The target is the bacterial Isochorismatase domain-containing protein 1.

Target sequence: MIGRDTTTLVVVDVQEGFRSYDTFDEVARQCGRLVEGARILEVPAIATEQYPKGLKHTAPEVGLDGEPVVEKTVFSAVRADGFDVTTPQALVCGIEAHVCVAQTVLDLLDRGVEVQVAVDATGSRHAVDKEVGLRRLERAGATLTTVEAALLELCERAGTPEFKAVQKVIL

Starting binder sequence: MSEKEELIERAIEEGSLGSFLFVGLVLEDIGDEEFFEEFIDRFLEAMLREKERRRRRRRRRRRRRR

This is the structural model for those sequences.
């Protein structure tokens, strides 16, 4: 299980340049729920942007508000200058499930990081690429989860002020 | 039609991330800022137009199946 004190949220390339993807609006919204939930729970978050000169910047639905953003032209965030995950666990979301997300997850796993992927907060241009990409990541040792499941796992218990705040994000 | 214009039109026709990154990085490397900006804007706008066309086609198909 992922824990509040041991997890970093990694938001990969949820940029305006991908808005033409059929699933983008929903993926960006779900990533925004993770970012807001992480902020409530004091889970550190880091975002990446692939070639922002072309793909533009992180969509406003994600709701970044002071979280670090690393610009890159490599596909794996782990190989980008200025990117670092120092926690033993990572929760990963973003675009594309089979490219930058996949290569980031595989590199984190190679470094001994325990990785969960929020599948309802990931996207690809084609559904088959997402489907096959996520299966590859699960086979490689990542845990597939959802936004709600991940946020409630980080809460651990009901009835706290943070659970109440997270519950509003989930609804 | 210029070779740069042909690159834009082919990238838009293909509509892939790969074609976008390739042409964008080539135009950036050449240093033609006006053409680079034109490419980015035209490509992204064209892809959004394709998304809207797909949405209209799906709405029409659902109406026929009622």

All structures here are computed rather than measured, and every verdict on binding is a prediction drawn from the modeled interface.

Step 1. The template, meaning the best binder so far, is at first the starting sequence. Its L21 lies against target Y51 and F75, while its R54 hydrogen-bonds to the backbone of target S20 and forms a salt bridge with D22. Is L21E/R54Q predicted to outperform the template at binding?

Result: No, it underperforms badly, and cannot be placed reliably on the target. A charge among aromatic rings and a lost salt bridge could both hurt, but their effects cannot be separated.

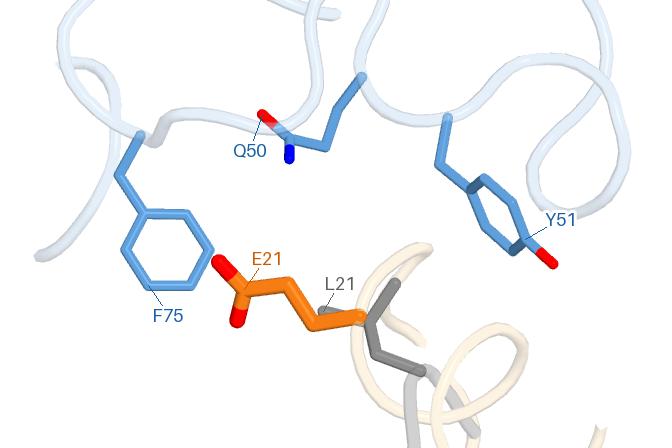
L21E near target Q50, Y51 and F75, with the variant laid onto the earlier pose, the old side chain gray, the new one orange and the target's residues blue. Throughout, dashed lines are the polar contacts of just the one model drawn; the description keeps to bonds found in a majority of the models.

Step 2. Binder L48, in helix 3, rests against target R19 and S20. Up, down, or flat: predicted binding after L48F?

Result: Sharply down, with no dependable binding position. The rigid ring may be too bulky for a spot that accommodates leucine.

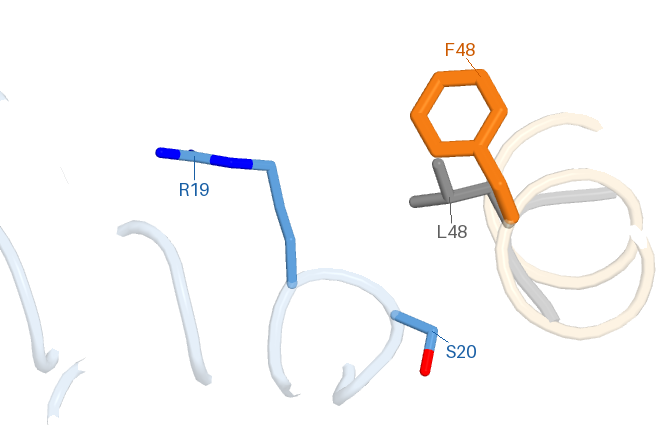
L48F beside target R19 and S20.

Step 3. Binder F20, in helix 2, covers target G54 and L55. How does predicted binding shift, if at all, with F20Y?

Result: It shifts far downward, and the binder's placement becomes uncertain. Tyrosine adds only a hydroxyl, which probably lacks room or a hydrogen-bond partner here.

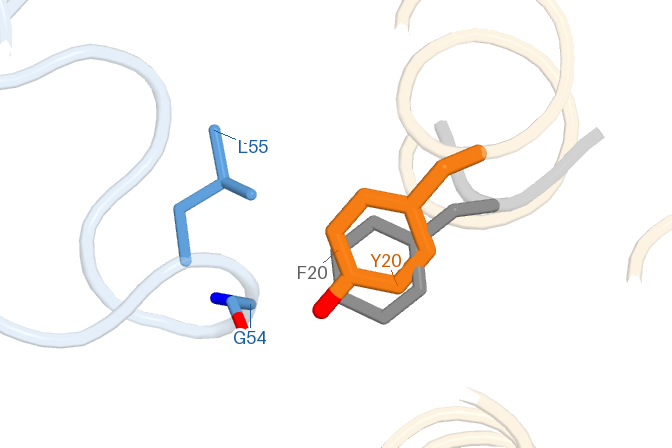
F20Y beside target G54 and L55.

Step 4. Binder L44, in helix 3, touches target G17 and K56. Does L44N outperform the template in predicted binding?

Result: No, it underperforms. N44 only grazes G17 and loses K56, suggesting that asparagine covers too little of this surface.

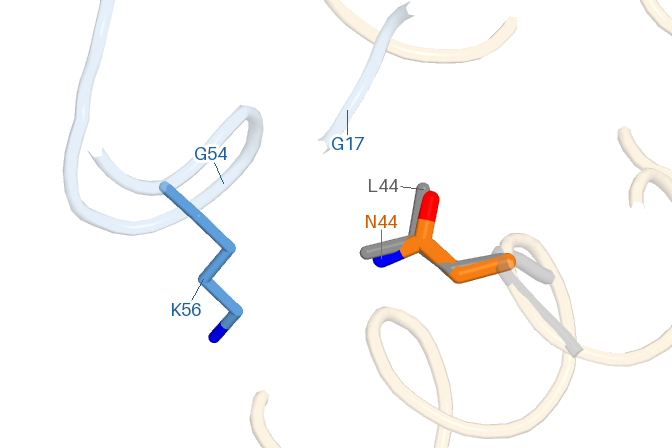
L44N with target G17, G54 and K56.

Step 5. Binder K51 hydrogen-bonds to the backbone of target R19 and Y21, leans on S20 and forms a salt bridge with D25. Is predicted binding up, down, or flat after K51Y?

Result: Far down, with no trustworthy arrangement of the complex. Tyrosine presumably cannot replace an amino group that serves two backbone oxygens and an acid at once.

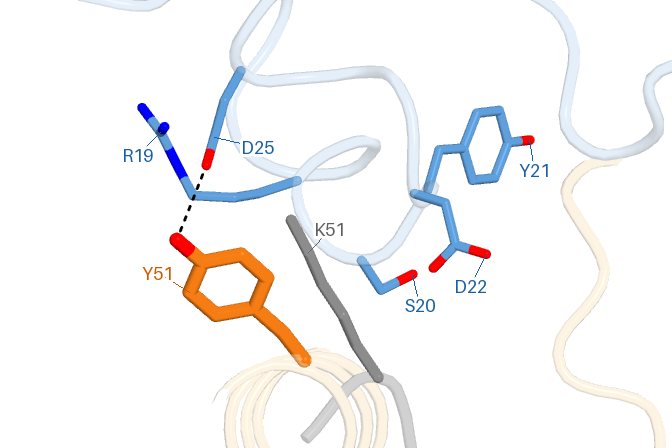
K51Y with target R19, S20, Y21, D22 and D25.

Step 6. Binder I40, in helix 3, sits against target G54. Can you tell how predicted binding shifts, if at all, with I40Q?

Result: It shifts steeply downward, and the model no longer places the binder with confidence. A longer, polar side chain probably suits this close approach to the target backbone poorly.

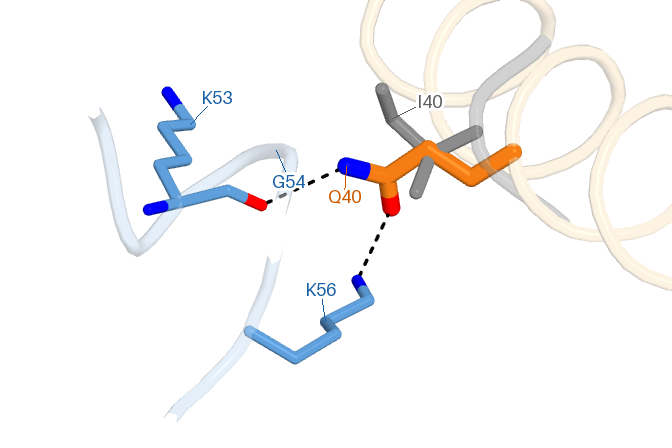
I40Q near target K53, G54 and K56.

Step 7. Binder position 44 still holds leucine, touching target G17 and K56. Is L44H expected to outperform the template at binding?

Result: Yes, it outperforms, and becomes the new template. H44 keeps the G17 contact and hydrogen-bonds to the backbone of target G54, while binder F20 gains contact with target Y51. Histidine seems to offer both coverage and a well-placed polar atom, which asparagine does not manage.

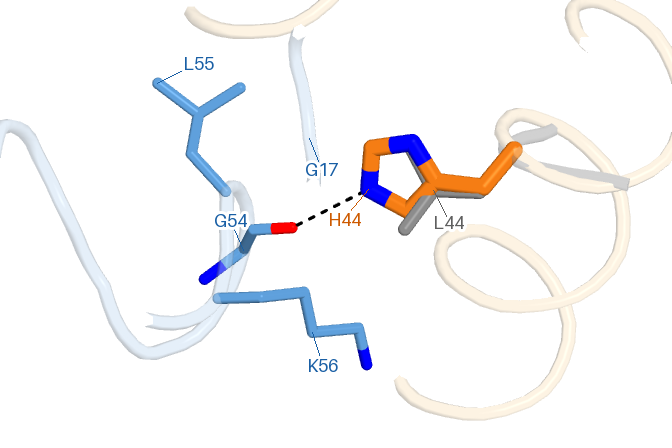
L44H with target G17, G54, L55 and K56.

Step 8. Binder G24, in helix 2, makes a backbone hydrogen bond to target Y51. Up, down, or flat: modeled binding after G24A?

Result: Up, so G24A joins L44H in the template. A24 now nestles against Y51 in place of the hydrogen bond, and binder E28 also presses on that ring, while F20 loses touch with it. The methyl group likely fills a small gap, and alanine also favors a helix more than glycine does.

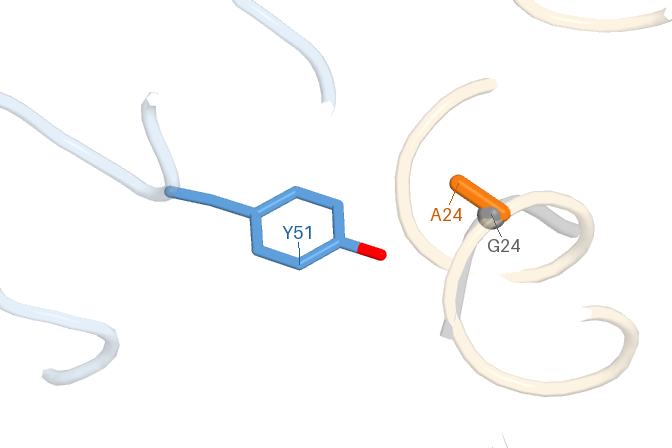
G24A beside target Y51.

Step 9. Binder L17, in helix 2, contacts target F18 and L55. How does predicted binding shift, if at all, with L17Y?

Result: It shifts downward. Y17 keeps L55 but loses F18. A backbone hydrogen bond from binder E14 to target R125, present in the template, also disappears, though binder D41 gains a salt bridge with target K56. The larger ring probably fits this hydrophobic patch less well.

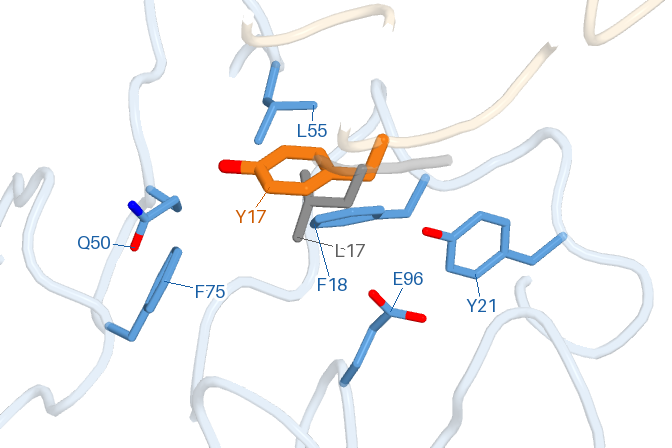
L17Y among target F18, Y21, Q50, L55, F75 and E96.

Step 10. Binder F36 lies against target Y51 and K53, and binder R54 still engages target S20 and D22. Does F36R/R54Y outperform the template in predicted binding?

Result: No, it underperforms. R36 puts a positive charge near K53, and Y54 only brushes D22. Binder E28 loses its packing against Y51, and binder R58 its salt bridge with D22. Repulsion and lost charge pairs are both plausible causes, and neither mutation can be blamed alone.

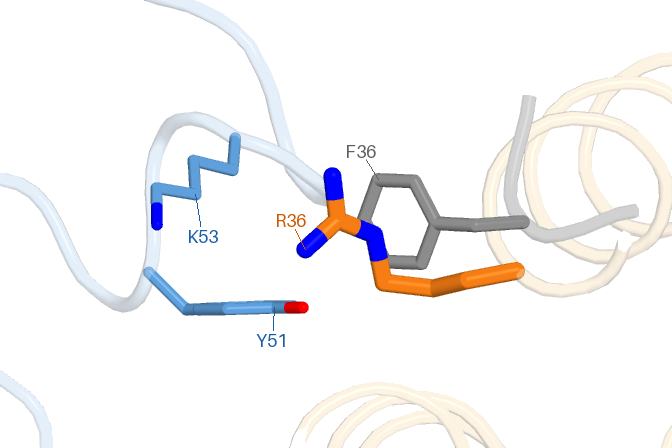
F36R beside target Y51 and K53.

Step 11. Binder G15, in the loop before helix 2, hydrogen-bonds through its backbone to target R125. Is predicted binding up, down, or flat after G15Y?

Result: Down. Y15 keeps that bond, touches R125 and target Y21, and hydrogen-bonds to Y21. Binder A24 and D41 gain polar links to target Y51 and K56 respectively, while binder E14 loses its bond to R125. These contacts do not readily explain the drop; perhaps the loop needs a backbone shape that glycine adopts more easily.

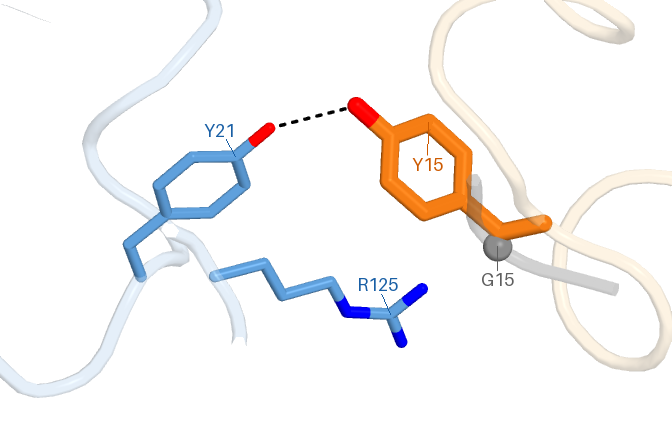
G15Y with target Y21 and R125.

Step 12. Binder L21 still rests on target Y51 and F75. Can you tell how modeled binding shifts, if at all, with L21V?

Result: It shifts downward. V21 has no lasting hold on the target, and binder E14, L17 and E28 lose contacts with target R125, L55 and Y51 respectively. Valine is hydrophobic but apparently too short to reach the rings.

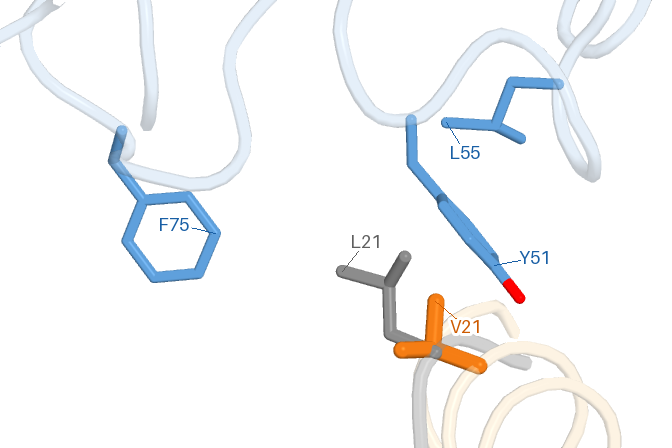
L21V near target Y51, L55 and F75.

Step 13. Binder E3, in helix 1, makes no regular contact with the target. Is E3L predicted to outperform the template at binding?

Result: No, they perform about alike, and the template stays. L3 also sits clear of the target, which probably explains the indifference, although a salt bridge appears between binder D41 and target K56.

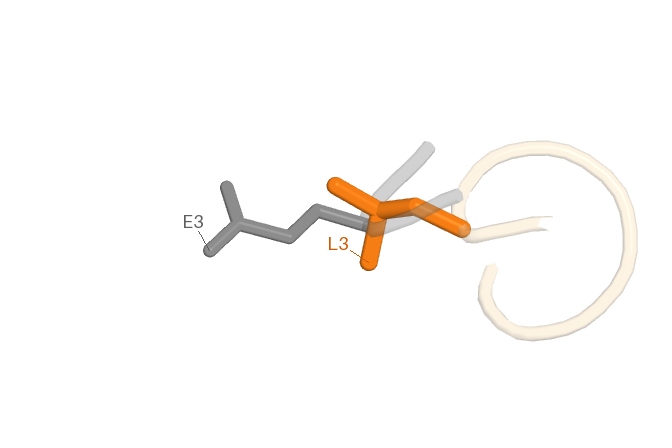
E3L, with no target residue close enough to draw.

Step 14. Binder F20 covers target G54 and L55, and binder I40 also meets G54. Up, down, or flat: predicted binding after F20E/I40W?

Result: Far down, with no reliable position for the binder. Glutamate brings charge to a nonpolar contact and tryptophan may crowd G54, so either or both could be responsible.

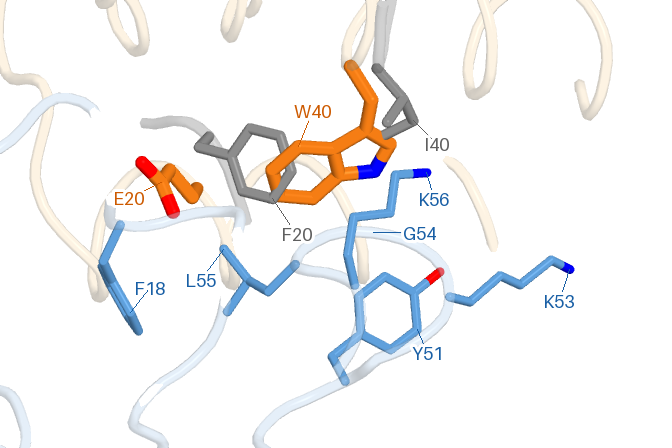
F20E/I40W among target F18, Y51, K53, G54, L55 and K56.

Step 15. Binder L25, in helix 2, touches target Y51, while binder F35, in helix 3, has no consistent target contact. How does predicted binding shift, if at all, with L25M/F35L?

Result: It shifts upward, and both mutations enter the template. M25 keeps Y51 and also reaches target T73, while L35 stays off the interface. Methionine's flexible reach may help, but position 35 could act through the binder's own fold, so the credit belongs to the pair.

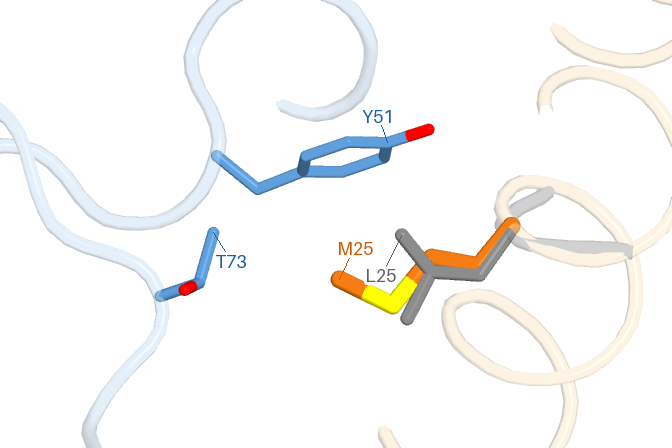
L25M with target Y51 and T73.

Step 16. In this template, binder I40 only skims target G54 and K56. Does I40V outperform the template in predicted binding?

Result: No, they perform much alike, and isoleucine stays. V40 settles against G54. Unlike glutamine, valine preserves the branched, nonpolar character that this position seems to prefer.

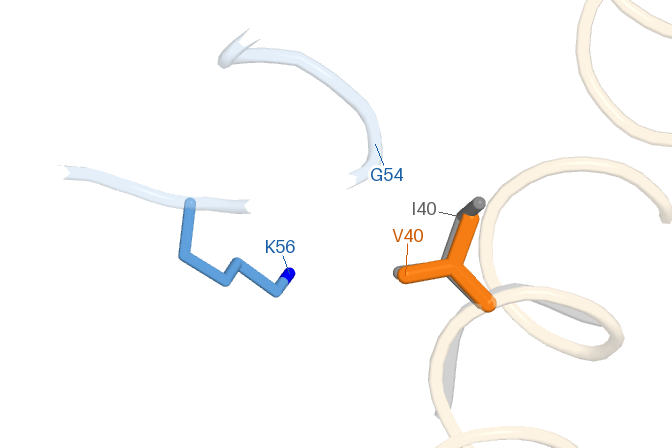
I40V near target G54 and K56.

Step 17. Binder F22, in helix 2, has no persistent contact with the target. Is predicted binding up, down, or flat after F22S?

Result: Essentially flat, so the template is unchanged. S22 does not engage the target either, which likely explains why losing the ring matters little.

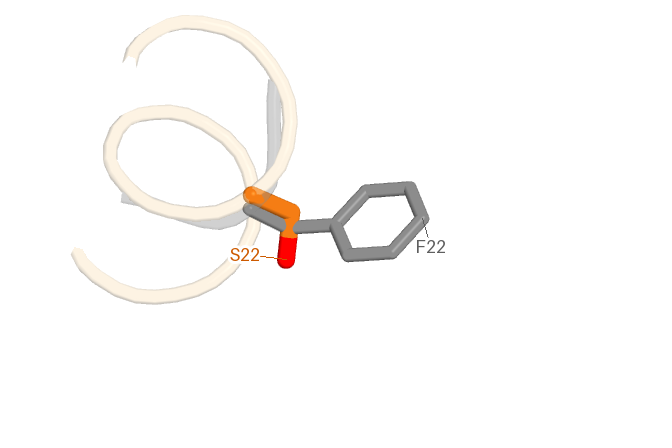
F22S, with no target residue near enough to show.

The best design overall is the template from step 15, carrying G24A/L25M/F35L/L44H. Its interface is modeled with confidence, and it is predicted to bind far better than the starting binder.

Final binder sequence: MSEKEELIERAIEEGSLGSFLFVAMVLEDIGDEELFEEFIDRFHEAMLREKERRRRRRRRRRRRRR

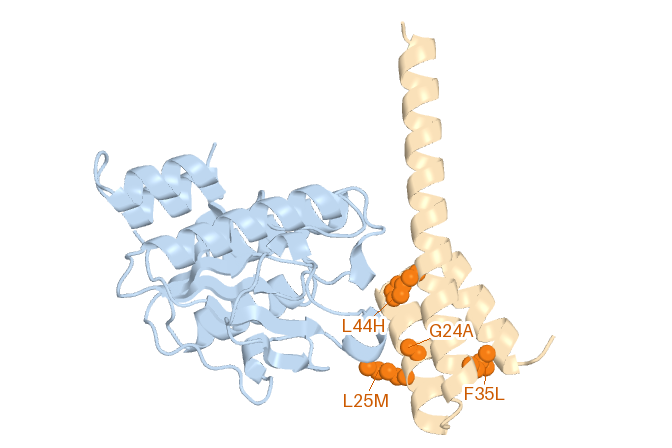
The whole final complex, with the target pale blue, the binder pale orange and the side chains that differ from the start as orange spheres.

For this target, the predictions favor closely fitted, nonpolar side chains along binder helix 2: leucine at 17 against target F18 and L55, phenylalanine at 20 over G54 and L55, and leucine at 21 reaching Y51 and F75. Target Y51 is a hub, also met by binder A24, M25, E28 and F36, with E28 forming a salt bridge to target K53. Methionine at 25 has support only alongside L35. In the preceding loop, glycine at 15 is preferred to tyrosine, with the backbone of binder 14 and 15 holding target R125.

Along helix 3, the predictions favor isoleucine or valine at 40, histidine at 44 to bond with the backbone of target G54, and leucine at 48. Positive charges complete the interface, with binder K51 facing target D25 and nearby backbone, and binder R54 and R58 facing target D22, though neither arginine is tested alone.

The models argue against tyrosine at binder 15, 17, 20 or 51, phenylalanine at 48, glutamine at 40, and side chains that fall short, such as valine at 21 or asparagine at 44. Acids at 20 or 21 and a positive charge at 36 also look unfavorable, though that evidence comes only from paired mutations. The changes tried at 3 and 22, off the interface, make little predicted difference.